Q: A proline sits within a helix on this target, an antibiotic biosynthesis monooxygenase from Epibacterium ulvae, and a nanobody is modelled over it.

The target sequence is MTSAPDIRIFLTGYIDIPETLYATVMAALPTHVALTRAERGCLTFEVSEDNAVSGRLRVFEIFKDQTAFDAHQLRTQQSQWYQITREIPRHFQTAVGHPPETR

The starting nanobody is QVQLQESGGGLVQAGGSLRLSCAASGRTFDTISMAWFRQTPGKEREFVAAISWDGGITLYADSVKGRLTISRGNAKNTVSLQMNVLKPDDTAVYYCAALVLPDGEIKLYWGQGTQVTVSS

Predicted complex (target, then binder):
């Protein structure tokens, strides 16, 4: 017996917000979450402050397939969120069909 | 240009409640997001809560979850912070902030602050 392969795209990771951008990023975050969760094919989009590392936002994302993930990346790159955060390094990992292993 | 004015601060006993309001004037209130921050002497401003333009998504600092509630009131271009079960550690100046896109440039505007003092 076989089942269809799980083609969902999982992303986990974090960004470290520079002190000078912290207020602007936190103020922008709920609208970014709202717009992302409204995307067709976004199954999960969660962002939270890290308990242990000041200024770190942890992310956990699930998209239904690669097409949905690519559409999200394009919309994000054209968004106000990107304008605010484009200089912040992303420490992200992706995997297909399962969450990436944590470090 | 956007101007923000906080109100509703004051002195309250531990366990009590306050409701803060923030009124926006100037350019239209249909902003990207609004937020509350707080600051104690000698420390950096601390994030408290933020709300999306449509009110559908709210975010809270872990230290205030379950006690504070942010909401939007579009009729007067306002945002509110309902503060329940207040603790002495909540003593701070509370600042309203608005993230606005005037003329295609993203800018964060700040109010002047309102003092909240929680006595034991």
């Amino acid at each position: 017996m076989t089942s269809a392969p799980d083609i969902r795209i999982f992303l986990t990771g974090y960004i470290d917000i520079p002190e000078t951008l912290y207020a602007t990023v936190m103020a922008a975050l709920p609208t970014h979450v709202a717009l992302t969760r409204a995307e067709r094919g976004c199954l999960t989009f969660e962002v939270s402050e890290d308990n242990a590392v000041s200024g770190r936002l942890r992310v956990f994302e699930i998209f239904k397939d690669q097409t949905a993930f690519d559409a999200h990346q394009l919309r994000t790159q054209q968004s106000q969120w990107y304008q605010i955060t484009r200089e912040i390094p992303r420490h992200f990992q992706t995997a297909v069909g399962h969450p990436p292993e944590t470090r | 240009q956007v101007q923000l004015q906080e109100s509703g601060g004051g002195l309250v006993q531990a366990g009590g409640s306050l409701r803060l309001s923030c009124a926006a004037s100037g350019r239209t209130f249909d902003t990207i997001s609004m937020a509350w921050f707080r600051q104690t002497p000698g420390k950096e401003r601390e994030f408290v809560a933020a709300i999306s333009w449509d009110g559908g998504i709210t975010l809270y600092a872990d230290s205030v979850k379950g006690r504070l509630t942010i909401s939007r009131g579009n009729a007067k271009n306002t945002v509110s912070l309902q503060m329940n079960v207040l603790k002495p550690d909540d003593t701070a100046v509370y600042y309203c902030a608005a993230l606005v896109l005037p003329d295609g440039e993203i800018k964060l505007y700040w109010g002047q602050g309102t003092q909240v003092t929680v006595s034991s």

How do they meet?

A: That proline is P30, numbering sequentially along each chain. The nanobody's CDR2 gathers around target P30 and T31, its framework covers target Y22, A23 and M26, and CDR3 reaches target Q80, Q83 and I84. The structures, like every verdict on whether a swap helps, hurts or spares binding, come from computation rather than measurement.

Q: What do S52D in CDR2 and G104D and I106P in CDR3 do?

A: They are predicted to improve binding, and this candidate becomes the working design. D52 lies against target P30 and T31 as serine did, and D104 grazes target Q83. P106 keeps only target I84 of isoleucine's partners, but the binder's D103 gains a backbone hydrogen bond to target Q80. Proline may stiffen the loop usefully, though no swap can be credited alone.

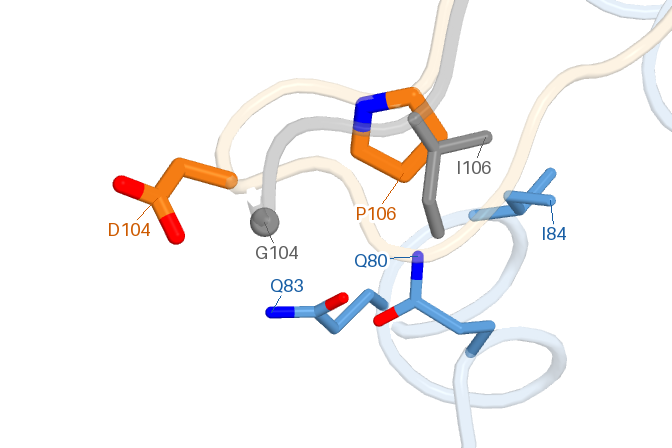
I106P and G104D beside target Q80, Q83 and I84, with old side chains gray, new ones orange and target residues blue. Dashes in these pictures mark polar contacts in a single prediction; the description keeps to bonds found in a majority of the models.

Q: What about I57M in CDR2, with L99T and D103G in CDR3?

A: The candidate comes out far behind in the prediction. M57 loses target V33, the shorter T99 only skims target T24, A27 and A28, and G103 gives up the bond to target Q80. Thinner nonpolar packing and a floppier loop are plausible causes.

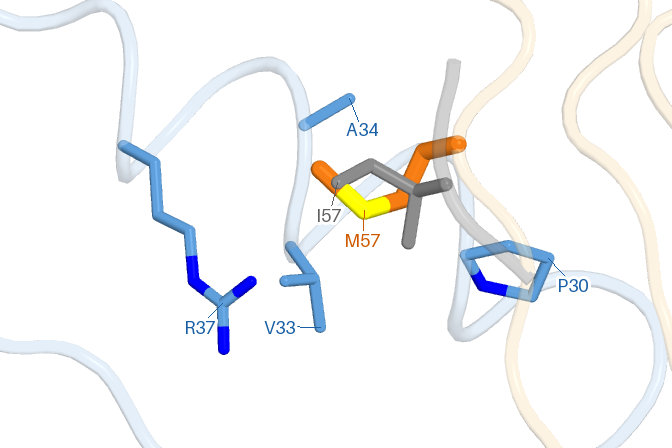
I57M near target P30, V33, A34 and R37.

Q: And D103L with P106Y, both in CDR3?

A: That pair is inferior by the score. L103 trades a backbone hydrogen bond for packing on target Q80, while Y106 adds contact with target Q83 and a backbone hydrogen bond involving target T24. The added contacts evidently do not compensate, perhaps because the loop loses proline's rigidity.

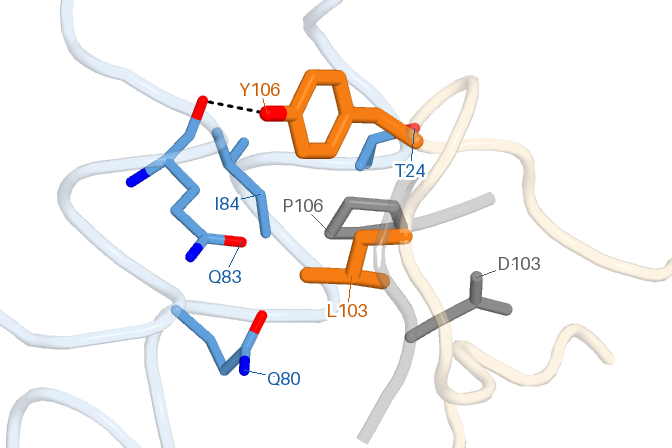
P106Y and D103L with target T24, Q80, Q83 and I84.

Q: Suppose D52S restores the CDR2 serine, alongside L101I and L108T in CDR3?

A: The calculation strongly disfavors it. S52 and I101 keep their predecessors' partners, but T108 exchanges packing on target A23 for a hydrogen bond to target T24. The binder's D103 also loses its bond to target Q80. A polar group may be a poor substitute for leucine over an alanine.

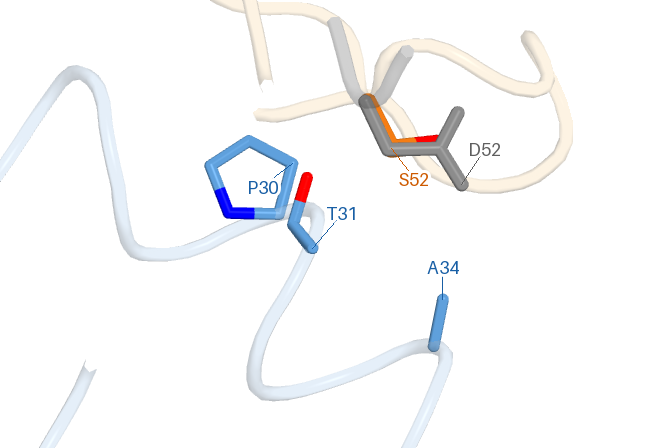
D52S beside target P30, T31 and A34.

Q: How does A35W in CDR1 fare with A50L and L59M in CDR2?

A: The set is predicted to be very harmful, and no reliable binding arrangement emerges. In the working design, the binder's A35, A50 and L59 rest on target A27, P30 and L29 respectively. The two alanines probably leave little room for larger groups.

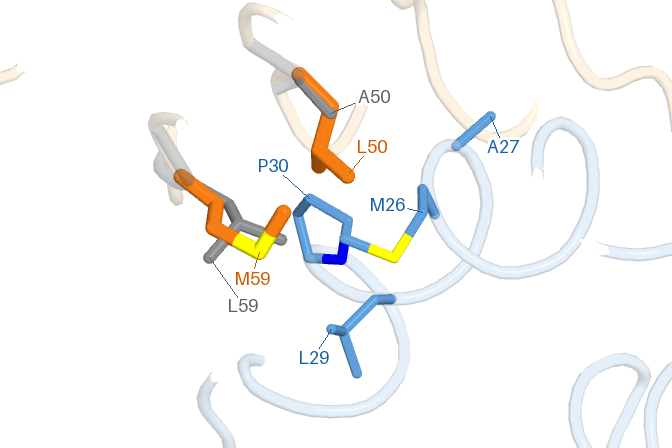
L59M and A50L, overlaid on the earlier pose, with target M26, A27, L29 and P30.

Q: What follows from I51F in CDR2, plus L99Y and P106L in CDR3?

A: They are predicted to impair binding severely. F51 merely brushes target P30, as isoleucine did. Y99 spreads from target A28 onto A27 and I84, while L106 moves from target I84 to Q83. These contacts do not readily explain so large a drop.

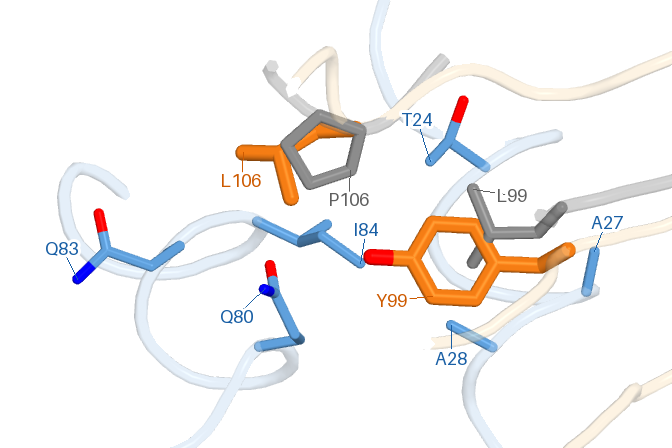
L99Y and P106L among target T24, A27, A28, Q80, Q83 and I84.

Q: What of F29S in CDR1 and G55S in CDR2?

A: This candidate comes out ahead in the prediction and is the new working design. Binder position 29 makes no lasting contact either way, and S55 just reaches target A34. The effect may be indirect: the binder's D52 now hydrogen-bonds to target T31, while its S33 switches from that threonine to the backbone of target A27.

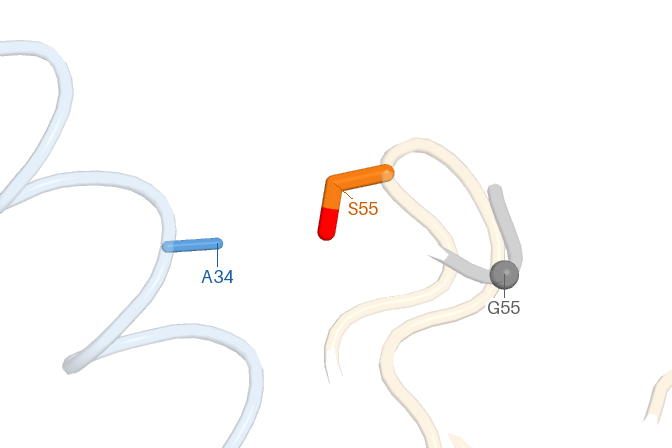
G55S near target A34, with the old binder overlaid on the new pose.

Q: How about S33L in CDR1, with A50Y and D52L in CDR2?

A: By the score it is far inferior, and the complex cannot be modelled with confidence. Leucine side chains cannot supply the hydrogen bonds that S33 and D52 make to target A27 and T31. Tyrosine may also crowd target P30, where alanine fitted.

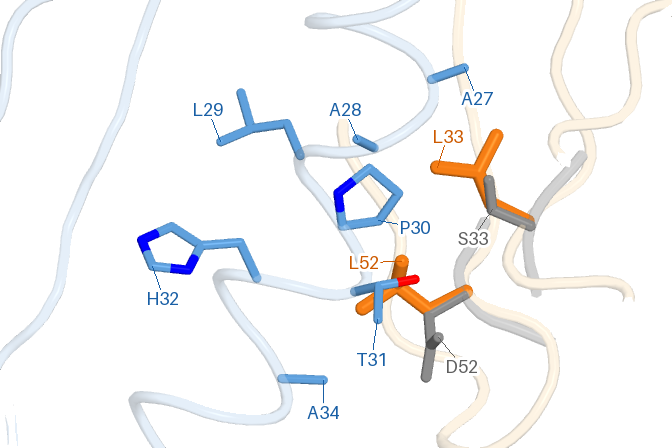
D52L and S33L, overlaid on the earlier pose, along target A27 to H32 and A34.

Q: And I32L in CDR1 with D103E in CDR3?

A: These are predicted to be harmless but bring no clear gain, so the working design stands. L32 leans on target Q80 where isoleucine leaned on target T31. Neither acid at binder position 103 holds a contact here, which may be why either serves.

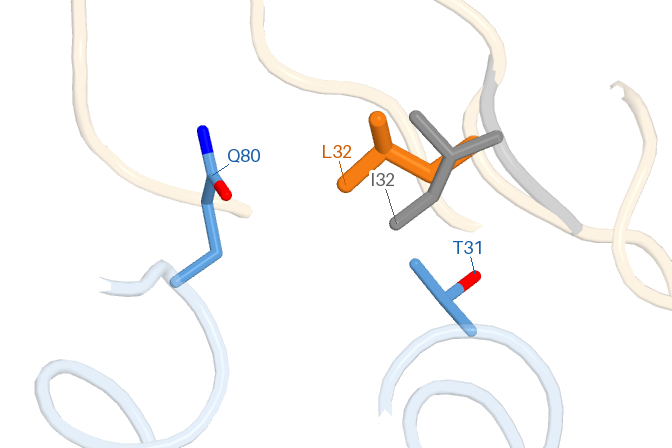
I32L with target T31 and Q80.

Q: What happens with I51V and L59V in CDR2 and L108D in CDR3?

A: The candidate falls far behind in the prediction. Both valines keep the previous partners, with V51 grazing target P30 and V59 lying on target L29 and P30. D108 leaves target A23 to hydrogen-bond with target T24. Threonine made the same exchange, suggesting that this bond does not replace the nonpolar contact.

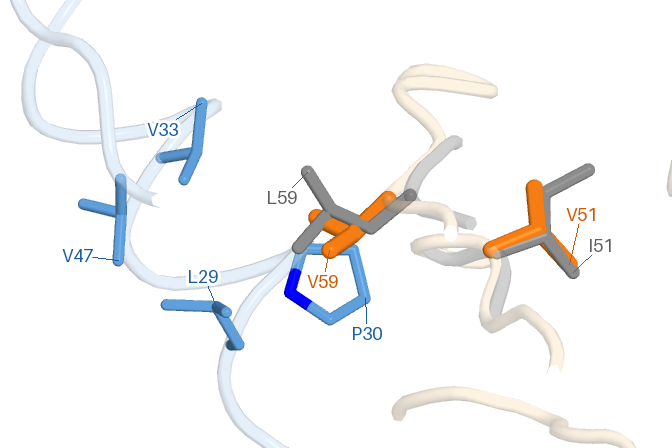
L59V and I51V near target L29, P30, V33 and V47.

Q: Where do D52N in CDR2 and L101F and E105M in CDR3 lead?

A: The combination is heavily disfavored by the calculation. The nanobody shifts on the target. N52 still touches target T31 but loses the hydrogen bond and its packing on target P30 and A34. F101 moves from target Q80 to Q83 and I84, and binder position 105 stays out of contact. Either the lost charge or the bulky ring could drive the shift.

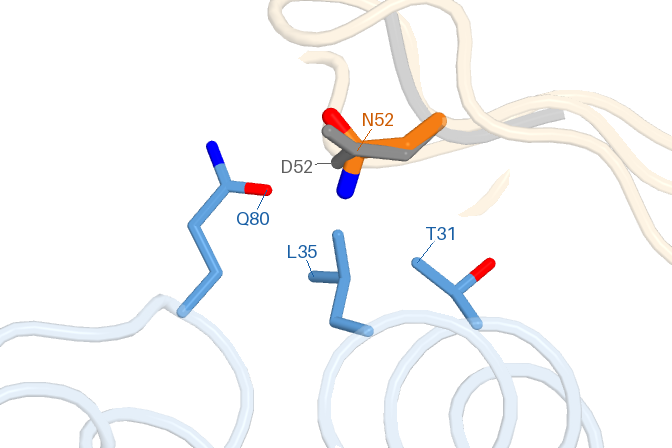
D52N with target T31, L35 and Q80, the old binder overlaid on the new pose.

Q: What about S33I and A35W in CDR1, with L108Y in CDR3?

A: Binding is predicted to be badly impaired, with no trustworthy placement of the nanobody. Isoleucine lacks the hydroxyl S33 offers to the backbone of target A27, and large rings replace side chains facing target A27 and A23. Both candidates carrying A35W lose their pose, which points to crowding without proving it.

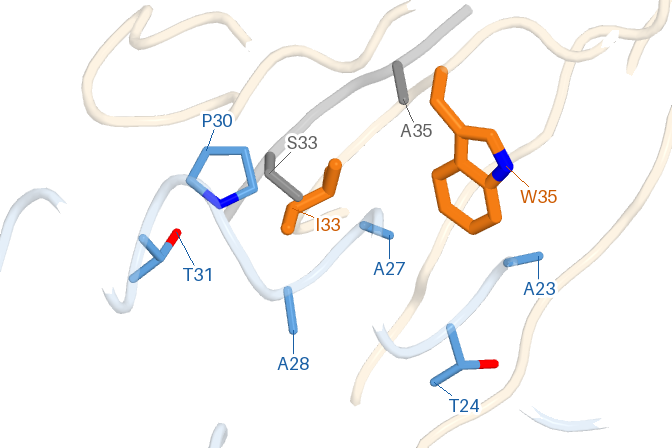
S33I and A35W facing target A23, T24, A27, A28, P30 and T31.

Q: How do D30G in CDR1 and D54E and I57L in CDR2 compare?

A: They are favored by the calculation and carried into the working design. L57 retains target V33 and A34 and also reaches P30. The binder's I32 regains a backbone hydrogen bond to target T31, and its F37 picks up target M26. Binder positions 30 and 54 have no stable contacts before or after, so leucine's fit is the most visible explanation, though it is not isolated.

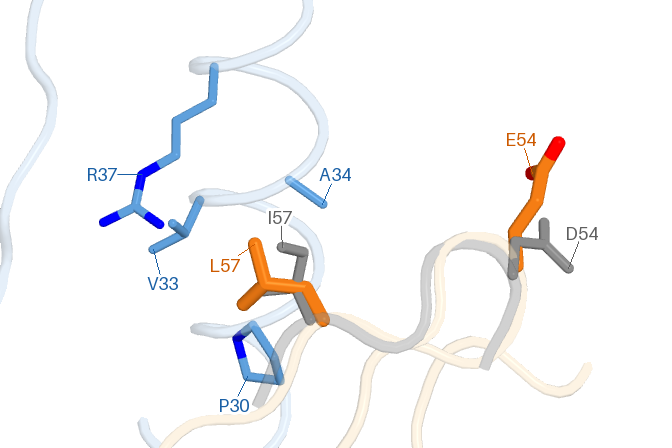
I57L and D54E near target P30, V33, A34 and R37.

Q: And D52T in CDR2 with D104S in CDR3?

A: This candidate is much inferior by the score. T52 still sits against target P30 and T31, but its hydrogen bond to T31 is gone, as is the one from the binder's I32. S104 only brushes target Q83, where D104 had a backbone hydrogen bond. The aspartates may help position both loops.

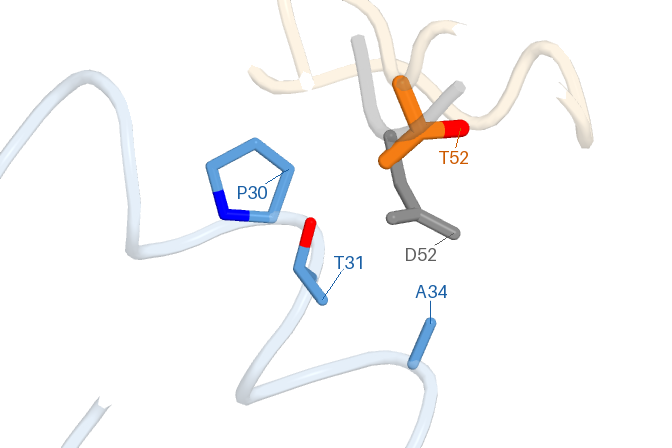
D52T beside target P30, T31 and A34.

Q: What comes of I32S in CDR1, with I51M and D52H in CDR2?

A: The prediction puts it far behind. S32 hydrogen-bonds to target T31 but lacks isoleucine's packing, and M51 remains at the fringe of target P30. H52 adds contact with target A34 while losing the bond to target T31. Extra reach seems not to make up for those losses.

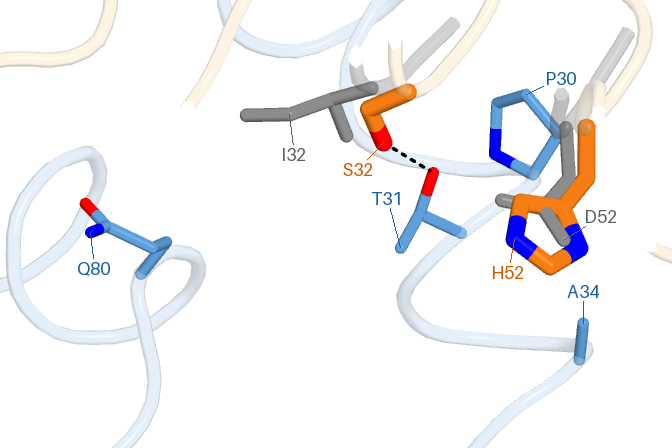
D52H and I32S with target P30, T31, A34 and Q80.

Q: What about A50N in CDR2, with L101F and L108I in CDR3?

A: Together they are predicted to be very harmful. N50 and I108 stay on target P30 and A23, and F101 extends from target Q80 to Q83 and I84. However, the binder's I32 loses its hold on target T31, and D104 its bond to target Q83. Added bulk may push the loops out of place.

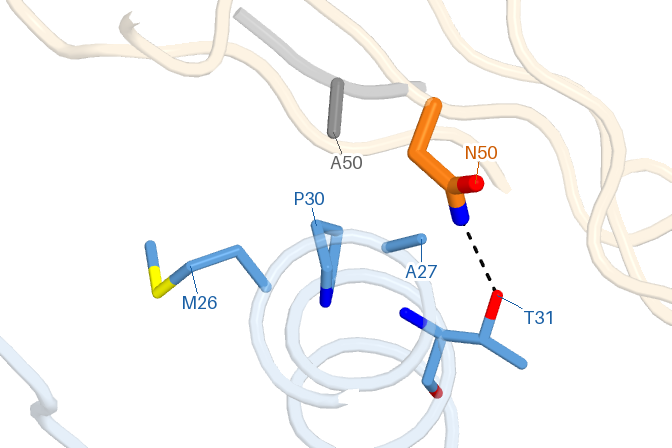
A50N among target M26, A27, P30 and T31.

Q: Which design is best overall?

A: The one combining F29S, D30G, S52D, D54E, G55S, I57L, G104D and I106P. It is far superior to the start by the score, with a confidently modelled interface.

Its sequence is QVQLQESGGGLVQAGGSLRLSCAASGRTSGTISMAWFRQTPGKEREFVAAIDWESGLTLYADSVKGRLTISRGNAKNTVSLQMNVLKPDDTAVYYCAALVLPDDEPKLYWGQGTQVTVSS

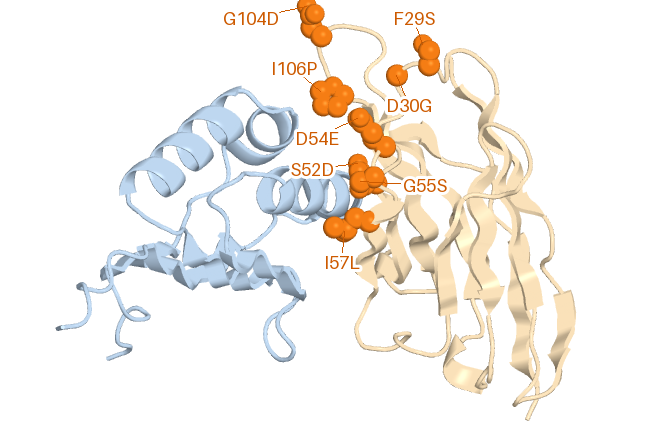
The whole complex, target pale blue and binder pale orange, with side chains that differ from the start as orange spheres.

Q: What does this target want from a binder?

A: The predictions favor a close, mostly nonpolar fit along the helix bearing target P30, although swaps made in groups leave individual roles uncertain. The binder's A50, L57 and L59 surround that proline, while F37, F47, L99, L108 and W110 cover the stretch from target Y22 to A28. Binder position 32 takes isoleucine or leucine.

The favored polar anchors are S33 at the backbone of target A27 and D52 at target T31; every candidate replacing that aspartate comes out behind. In CDR3, L101, D104 and P106 meet target Q80, Q83 and I84.

The predictions argue against bulk at binder positions 33, 35 and 50, aromatic rings at 99 and 101, and polar side chains at 108. They favor extra contact only where the existing fit and hydrogen bonds survive.